Student: The target is the ATP synthase epsilon chain from the Terrabacteria group: MAKIHCRIITPQKLYREFDSDILTIETTEGQRGILPNHMPLVASLVIGKLSSVLDGEREEYAITGGLFYFRENKAEILVDAIESKEEIDLARAEQAKNRAEERIQHKREDIDLRRAEVALKKALNRIRVSKL

The starting antibody Fv is: VH: QVQLQQSGAELMKPGASVKISCKATGYIFTLGAIEWVKQRPGHGLEWIGEINLIFDTIHYNEKFKGKATFTADKSSNTAYMQLSSLTSEDSAVYYCARLPLFSLFGSGYWGQGTSVTVSS VL: DIKMTQSPSSMYASLGERVTITCKASQDIKNFLNWFQQKPGKSPKTLIYRADNLEDGVPSRFSGSGSGQDYSLTISSLEYEDMGIYYCLQNNGLLYTFGSGTKLEIK

The two are predicted to dock like this:
């Protein structure tokens, strides 16, 4: 059966390279399922979840946004930051959540509020992925 | 400061549908989740499901799939639960709530409850 | 689904007594355990979240403890206003589960 060949790349390194039967991504236009032989696609990724299934085994990742390129059964996934379900430190994610909440409670500038809301969403995303 | 204000009591006929509203004030609605909970006399609390506005996800307790449907109107900061094909077993008090994991700016909060009575 | 076994189902206690209510989960819930109090005719009120964090405005005589599968709510010195029904809720994963409740009555 055809597989998707996946490369996940951060600014610092090639994070992982693997095959997948199905990728599920969260884009600015919504959740998308990517199967082998899917049409070429370029999509902007949101702070959200990336899921991969290979031979019935599911892998879950928390990402902080990026770009998704797909062509000829190859997926290039460019993300600012990524952690697998297993890599997430729940205690640190909860501390990040608490810090972001304090900033929102005490901030009066729109720019600072938006940064704090983004930080909160990143922390909550890590927490929800860790629970899967 | 945070309030969840639910719609009023409903008296319904079997087979009908009812839509319960939950208006949120005092926090950023899209940075939270709303839980729906059923309480029948003598049966305690039952979790129906969650609408999560942070990530735009909905999860139902399997027992309530096909019975309950969640929606939200972000412009009015209001969540809704529709109950379909009502029977006497649906007679209960229904709560909306914010539970602590996705509860921002303090403690978890519960609405005042909406009584639904399904008469014969 | 994760099952929650709450004990006891009901109890009587005297004013000033130390009261302990327990919840056991069918699997590790990573301290995603919450406690609620419901007084007659009222909505539930959150007491404890994340196993051992006291909600603002809840008297310090309430405390939570436990980890893994085993969790407890303790009232260090029972007061008349503590009568009601207590529920635990696990919120680990996507599907949440309430315990069956503990009715607390004062002798």
């Amino acid at each position: 059966m055809a597989k998707i060949h996946c490369r996940i790349i951060t600014p610092q390194k090639l994070y992982r390279e693997f095959d997948s039967d199905i990728l599920t991504i969260e884009t600015t236009e919504g959740q998308r399922g990517i199967l082998p032989n899917h049409m070429p696609l370029v999509a902007s990724l949101v702070i959200g979840k990336l899921s991969s299934v290979l031979d019935g085994e599911r892998e879950e990742y928390a990402i902080t946004g990026g770009l998704f390129y797909f062509r000829e059964n190859k997926a290039e996934i460019l993300v600012d930051a990524i952690e697998s379900k297993e890599e997430i430190d729940l205690a640190r994610a909860e501390q990040a959540k608490n810090r972001a909440e304090e900033r929102i409670q005490h901030k009066r500038e729109d720019i600072d509020l938006r940064r704090a809301e983004v930080a909160l969403k990143k922390a909550l995303n890590r927490i929800r992925v860790s629970k899967l | 400061q945070v309030q969840l204000q639910q719609s009023g009591a409903e008296l319904m006929k079997p087979g009908a549908s009812v839509k319960i509203s939950c208006k949120a004030t005092g926090y950023i609605f899209t940075l939270g989740a709303i839980e729906w909970v059923k309480q029948r006399p003598g049966h305690g609390l039952e979790w129906i499901g969650e609408i999560n506005l942070i990530f735009d996800t909905i999860h139902y307790n399997e027992k309530f799939k096909g019975k309950a449907t969640f929606t939200a109107d972000k412009s009015s900061n209001t969540a809704y639960m529709q109950l379909s094909s009502l029977t006497s077993e649906d007679s209960a008090v229904y709560y909306c709530a914010r539970l602590p994991l996705f509860s921002l700016f303090g403690s978890g909060y519960w609405g005042q409850g909406t009584s639904v009575t399904v008469s014969s | 689904d994760i099952k929650m076994t709450q004990s006891p189902s009901s109890m009587y206690a005297s004013l000033g007594e130390r009261v302990t209510i327990t919840c056991k989960a069918s699997q590790d819930i990573k301290n995603f355990l919450n406690w609620f109090q419901q007084k007659p005719g009222k909505s539930p009120k959150t007491l404890i979240y994340r196993a051992d964090n006291l909600e603002d405005g809840v008297p310090s005589r309430f405390s939570g403890s436990g980890s893994g599968q085993d969790y407890s709510l303790t009232i260090s010195s029972l007061e008349y206003e503590d009568m009601g029904i207590y529920y635990c809720l696990q919120n680990n994963g996507l599907l949440y589960t309430f315990g069956s409740g503990t009715k607390l009555e004062i002798k």

Tutor: All structures and binding effects here are computed estimates that only experiments could confirm.

Student: Numbering each chain sequentially, light-chain K30 in CDR-L1 just grazes target S130. Does K30H weaken the predicted interaction?

Tutor: Yes, it weakens it greatly, and the variant has no reliable docked position. Histidine is shorter and mostly uncharged, but such a marginal contact doesn't explain so large a loss. The starting design remains our template.

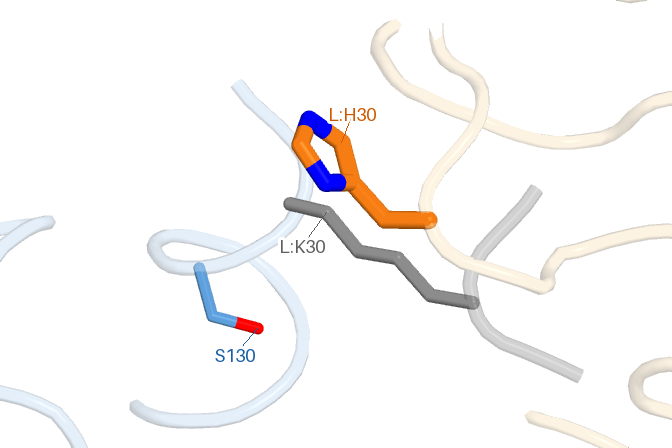
Light-chain K30H beside target S130, with the old side chain gray, the new one orange and target residues blue. The close-ups each come from a single predicted structure, whose polar contacts are dashed; the text goes by what most predictions agree on, which may be fewer bonds.

Student: Heavy-chain F102 in CDR-H3 rests against target L124. Does F102M raise, lower or preserve predicted binding?

Tutor: It lowers it sharply, leaving the binder's placement uncertain. Methionine is hydrophobic too, so this spot probably needs the broad, rigid face of a ring. F102 stays.

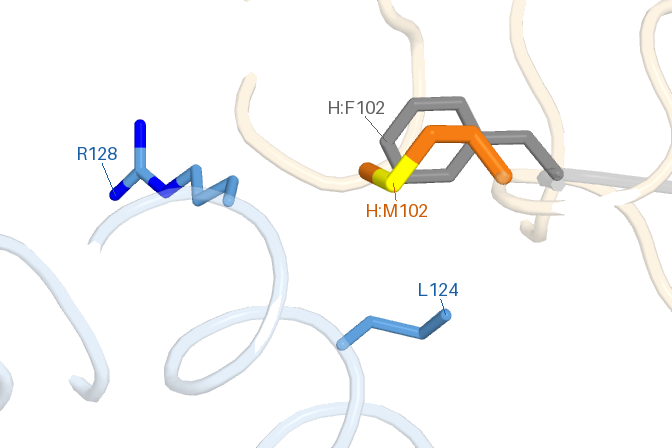
Heavy-chain F102M with target L124 and R128.

Student: In the same loop, heavy-chain L104 contacts target E101 and L120. Can you tell me whether L104I improves or worsens binding?

Tutor: Neither; it looks neutral in the prediction. Isoleucine keeps L120 and gives up E101, which suggests that the hydrophobic contact is the more useful one. The template is unchanged.

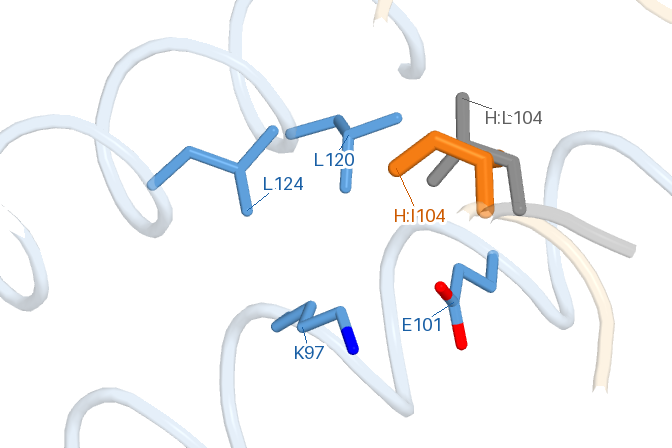
Heavy-chain L104I with target K97, E101, L120 and L124.

Student: Light-chain F32 in CDR-L1 lies against target L90 and K131. How does F32W affect the computed favourability of binding?

Tutor: It goes up. Tryptophan keeps those contacts and also reaches target I127. Its larger ring probably covers more of the nonpolar surface there, including the hydrocarbon stem of the lysine. This variant becomes the template.

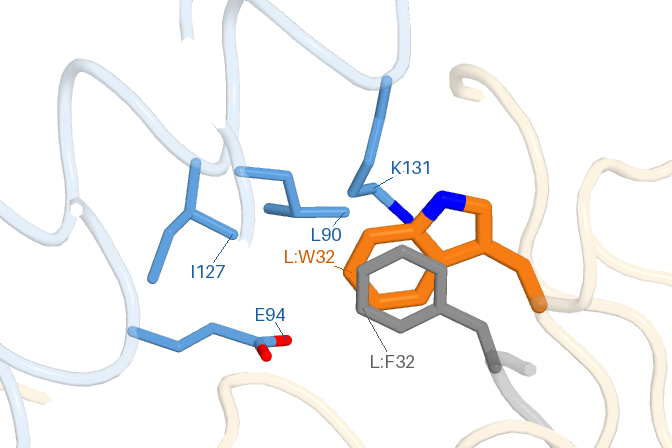
Light-chain F32W with target L90, E94, I127 and K131.

Student: Light-chain W32 now touches target L90, I127 and K131, while light-chain L94 in CDR-L3 meets target L132. Do W32M and L94V together weaken the interaction?

Tutor: Yes, the predicted loss is large, with no dependable arrangement of the complex. Methionine removes the flat ring, and valine may fall short of L132. Either or both could be responsible, so neither is kept.

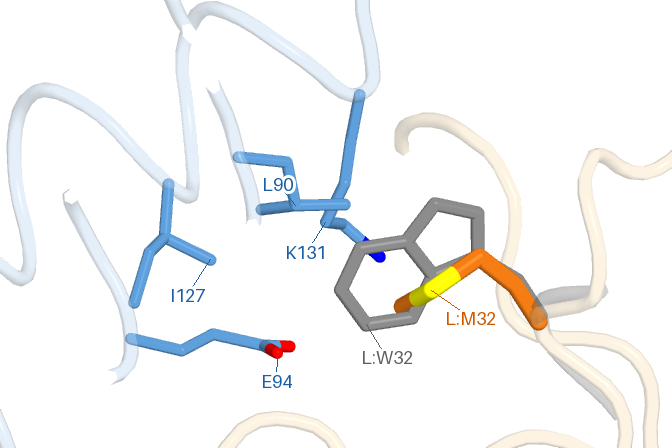
Light-chain W32M with target L90, E94, I127 and K131.

Student: In this template, heavy-chain L31 in CDR-H1 touches target E117 and L120, and heavy-chain L104 has no lasting contact. What do L31I and L104V together do to predicted binding?

Tutor: They raise it. V104 settles against target L120, while I31 has no consistent contact and light-chain W32 lets go of target I127. Both new side chains branch close to the backbone, which may help the loops fit around L120, but the gain can't be assigned to either alone. Both enter the template.

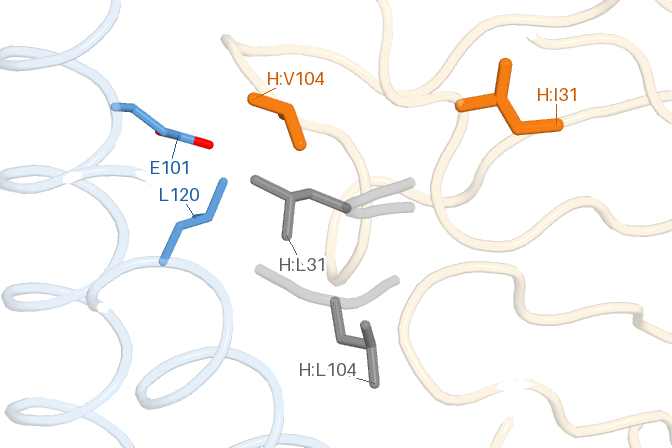
Heavy-chain L31I and L104V with target E101 and L120.

Student: Heavy-chain F55 in CDR-H2 lies across target K121, L124, N125 and R128. Does F55K improve or worsen binding?

Tutor: It is predicted to worsen it severely, and no convincing binding mode emerges. The ring probably covers L124 and the nonpolar stems of its neighbours. Lysine gives up that surface and brings a positive charge near K121 and R128. We keep F55.

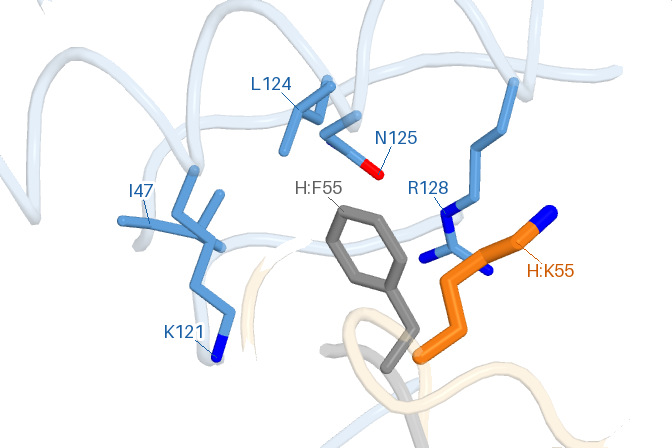
Heavy-chain F55K with target K121, L124, N125 and R128.

Student: Heavy-chain L101 in CDR-H3 sits against target I127 and K131. How is the favourability of binding affected by L101E?

Tutor: It is essentially unaffected in the model. Glutamate only brushes target K97 and L124, and the backbone of light-chain G93 loses a hydrogen bond to target K131. The nearby lysines may make a negative charge tolerable and offset the lost packing. The template keeps leucine.

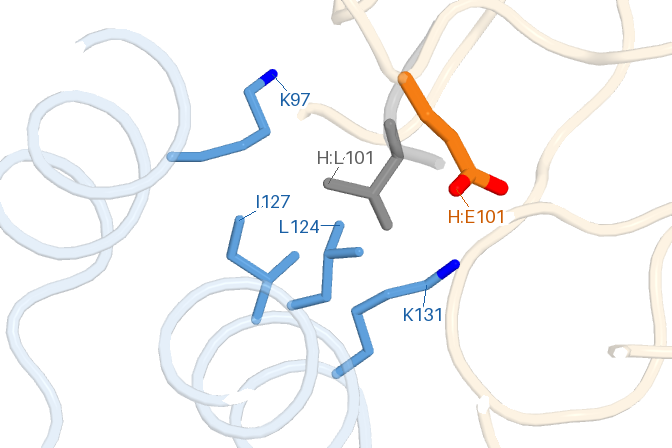
Heavy-chain L101E with target K97, L124, I127 and K131.

Student: Heavy-chain Y27 in CDR-H1 makes no persistent contact with the target. Does Y27F weaken the interaction?

Tutor: Yes, the modelled interaction weakens. F27 doesn't engage the target either, but heavy-chain V104 loses target L120 while light-chain W32 regains target I127. The effect seems indirect, and its cause is unclear. Y27 stays.

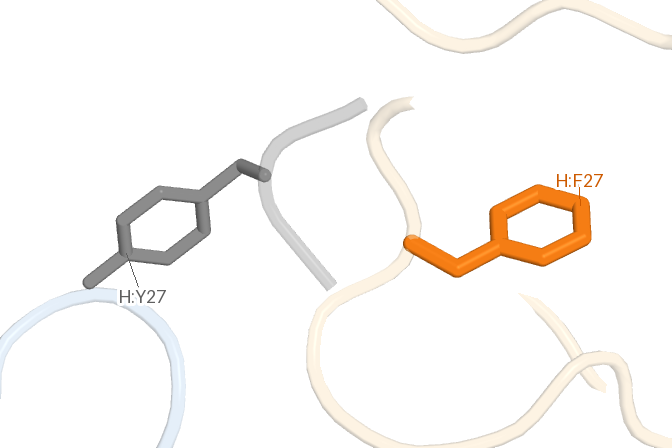
Heavy-chain Y27F, with no target residue close enough to be drawn.

Student: Light-chain R50 in CDR-L2 touches target L90 and forms a salt bridge with target E94. Light-chain Y96 in CDR-L3 hydrogen-bonds to target K131. Do R50M and Y96F together raise, lower or preserve binding?

Tutor: They lower predicted binding drastically, and the docking becomes unreliable. Methionine can't form the salt bridge, and phenylalanine lacks the hydroxyl for the hydrogen bond. These polar links probably help position the light chain, though their separate worth is unknown. Neither mutation is carried forward.

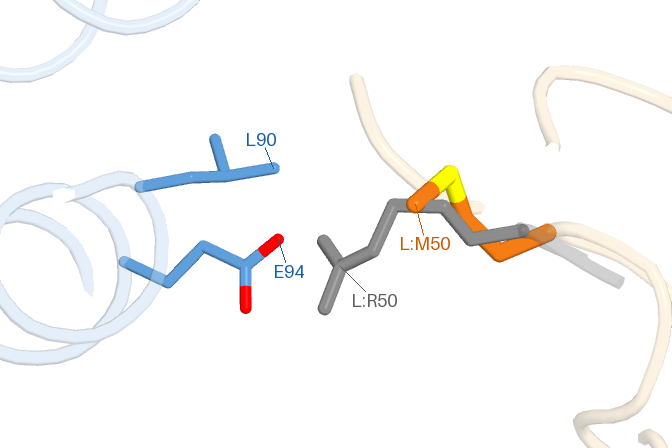
Light-chain R50M with target L90 and E94.

Student: Heavy-chain P100 in CDR-H3 makes only glancing contact with target K97. Is P100S an improvement or a setback?

Tutor: Neither; the prediction is about level, although the binder shifts. The backbone of S100 hydrogen-bonds to target K131, and heavy-chain I31 picks up target L120. Meanwhile heavy-chain V104 loses L120, and heavy-chain F102 loses target L124 and R128. Removing proline may loosen the loop, with gains and losses roughly cancelling. The template stands.

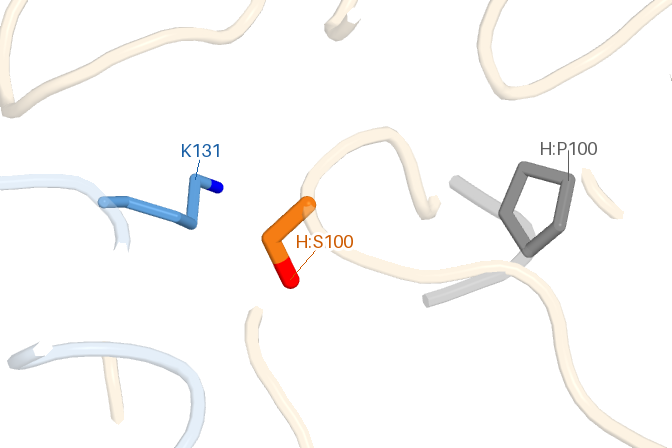
Heavy-chain P100S with target K131.

Student: Back at heavy-chain Y27, which has no stable target contact, how does Y27P affect the favourability of binding?

Tutor: It is predicted to stay about the same. Proline makes no steady contact either, and heavy-chain F102 slips off target L124. Since proline is tolerated without a hydroxyl, the missing hydroxyl alone is a poor explanation for Y27F. The template keeps tyrosine.

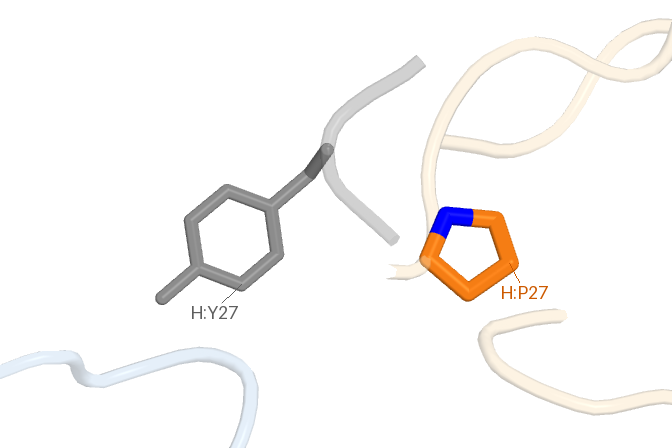
Heavy-chain Y27P, with no target residue near enough to appear.

Student: Heavy-chain F55 still spans target K121, L124, N125 and R128. Does F55D weaken the interaction?

Tutor: Yes, heavily in the prediction, and the complex has no trustworthy geometry. Aspartate might seem a match for K121 and R128, yet both charges fare badly here. That points to the large nonpolar ring as what matters, and F55 is retained.

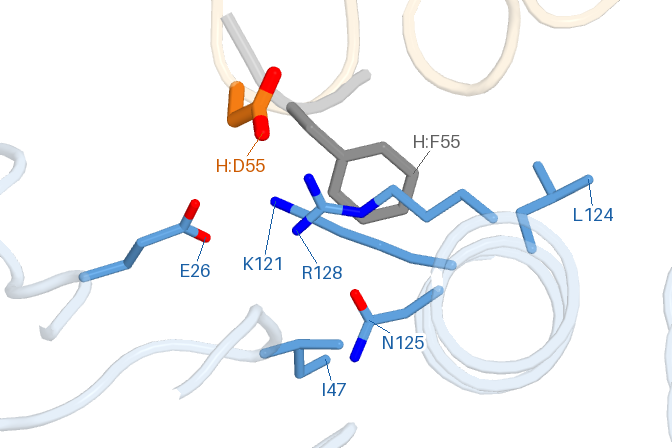
Heavy-chain F55D with target K121, L124, N125 and R128.

Student: Light-chain N92 in CDR-L3 only skims target K131. Does N92H raise, lower or preserve predicted binding?

Tutor: It raises it. Histidine forms a hydrogen bond to the backbone of K131. Its ring probably holds a polar nitrogen at a better reach and angle than the asparagine amide, helping secure the target's C-terminal end. This variant is the new template.

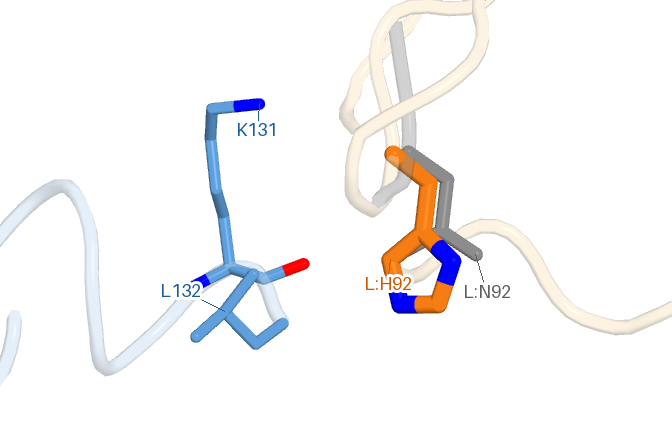
Light-chain N92H with target K131 and L132.

Student: Heavy-chain I28 in CDR-H1 has no regular target contact. Heavy-chain F105 in CDR-H3 lies against target E101, I104 and Q105, and its backbone hydrogen-bonds to E101. Do I28P and F105L together improve or worsen binding?

Tutor: They worsen it in the model. P28 remains unengaged, and L105 keeps I104 and Q105 but loses E101, including the hydrogen bond. Heavy-chain F29 also comes off target E117 and L120, though heavy-chain I31 gains L120. Proline may reshape CDR-H1, and leucine may cover too little of the helix, but this variant can't separate those effects. Both are dropped.

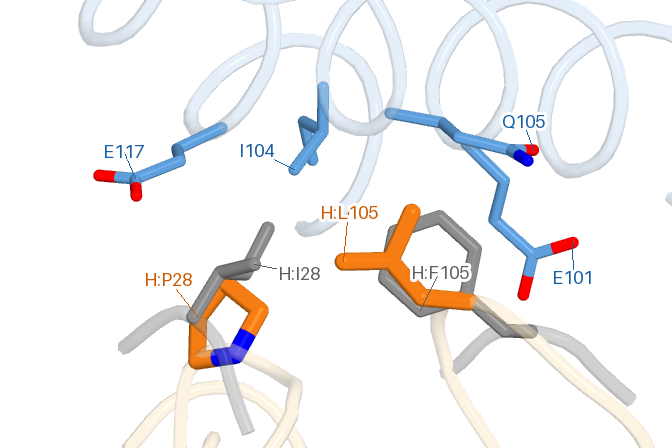
Heavy-chain I28P and F105L with target E101, I104, Q105 and E117.

Student: Heavy-chain I54 in CDR-H2 contacts target K121 and L124, with a hydrogen bond from its backbone to K121. Light-chain L94 still meets target L132. How do I54V and L94E together affect the favourability of binding?

Tutor: The computed favourability hardly moves. V54 keeps the same contacts, and E94 on the light chain holds L132 while adding a salt bridge to target K49. Heavy-chain F102 trades target L124 for I127, and heavy-chain F29 loses target L120. The salt bridge may simply offset the altered packing. The template is unchanged.

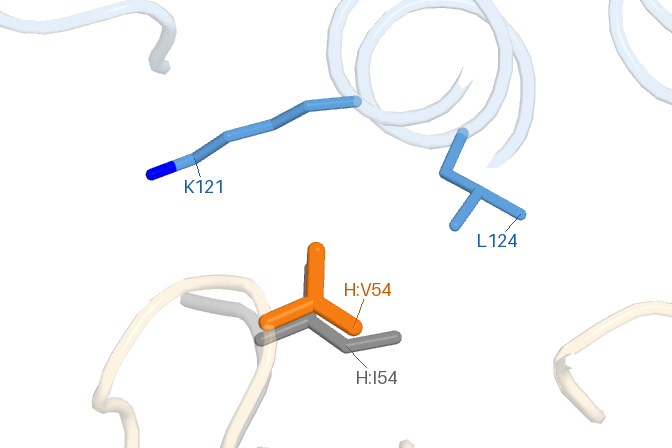
Heavy-chain I54V with target K121 and L124.

Student: Which design comes out best overall?

Tutor: The one carrying heavy-chain L31I and L104V with light-chain F32W and N92H. It is predicted to bind far better than the start, with a confidently modelled interface. Its sequence is: VH: QVQLQQSGAELMKPGASVKISCKATGYIFTIGAIEWVKQRPGHGLEWIGEINLIFDTIHYNEKFKGKATFTADKSSNTAYMQLSSLTSEDSAVYYCARLPLFSVFGSGYWGQGTSVTVSS VL: DIKMTQSPSSMYASLGERVTITCKASQDIKNWLNWFQQKPGKSPKTLIYRADNLEDGVPSRFSGSGSGQDYSLTISSLEYEDMGIYYCLQNHGLLYTFGSGTKLEIK

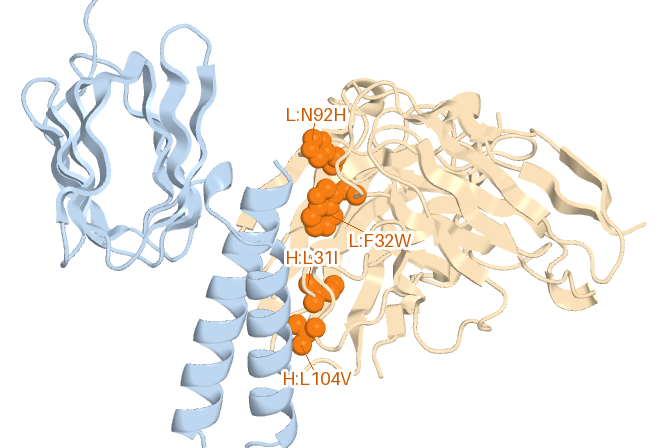
The whole final complex, with the target pale blue, the binder pale orange and side chains that differ from the start as orange spheres.

Student: What does this target want from a binder?

Tutor: The predictions favor broad nonpolar side chains along its C-terminal helices. On the heavy chain, that means aromatic rings at 55, over target K121, L124, N125 and R128, and at 102, against L124 and R128. Heavy-chain F29 and I54 extend that cover toward target E117, L120 and K121, and a compact valine at 104 suits L120, at least alongside I31. Heavy-chain F105 is probably worth keeping against target E101, I104 and Q105.

On the light chain, they favor tryptophan at 32 against target L90 and K131, and histidine at 92 bonding to the K131 backbone. Light-chain N91, G93 and Y96 also hydrogen-bond to K131, while light-chain R50 pairs with target E94.

They argue against either charge at heavy-chain 55, methionine at heavy-chain 102, and removing the polar groups of light-chain R50 and Y96 together. Heavy-chain 100 and 101 look more forgiving. Even residues with little contact call for care, since light-chain K30H and heavy-chain Y27F both reduce predicted binding.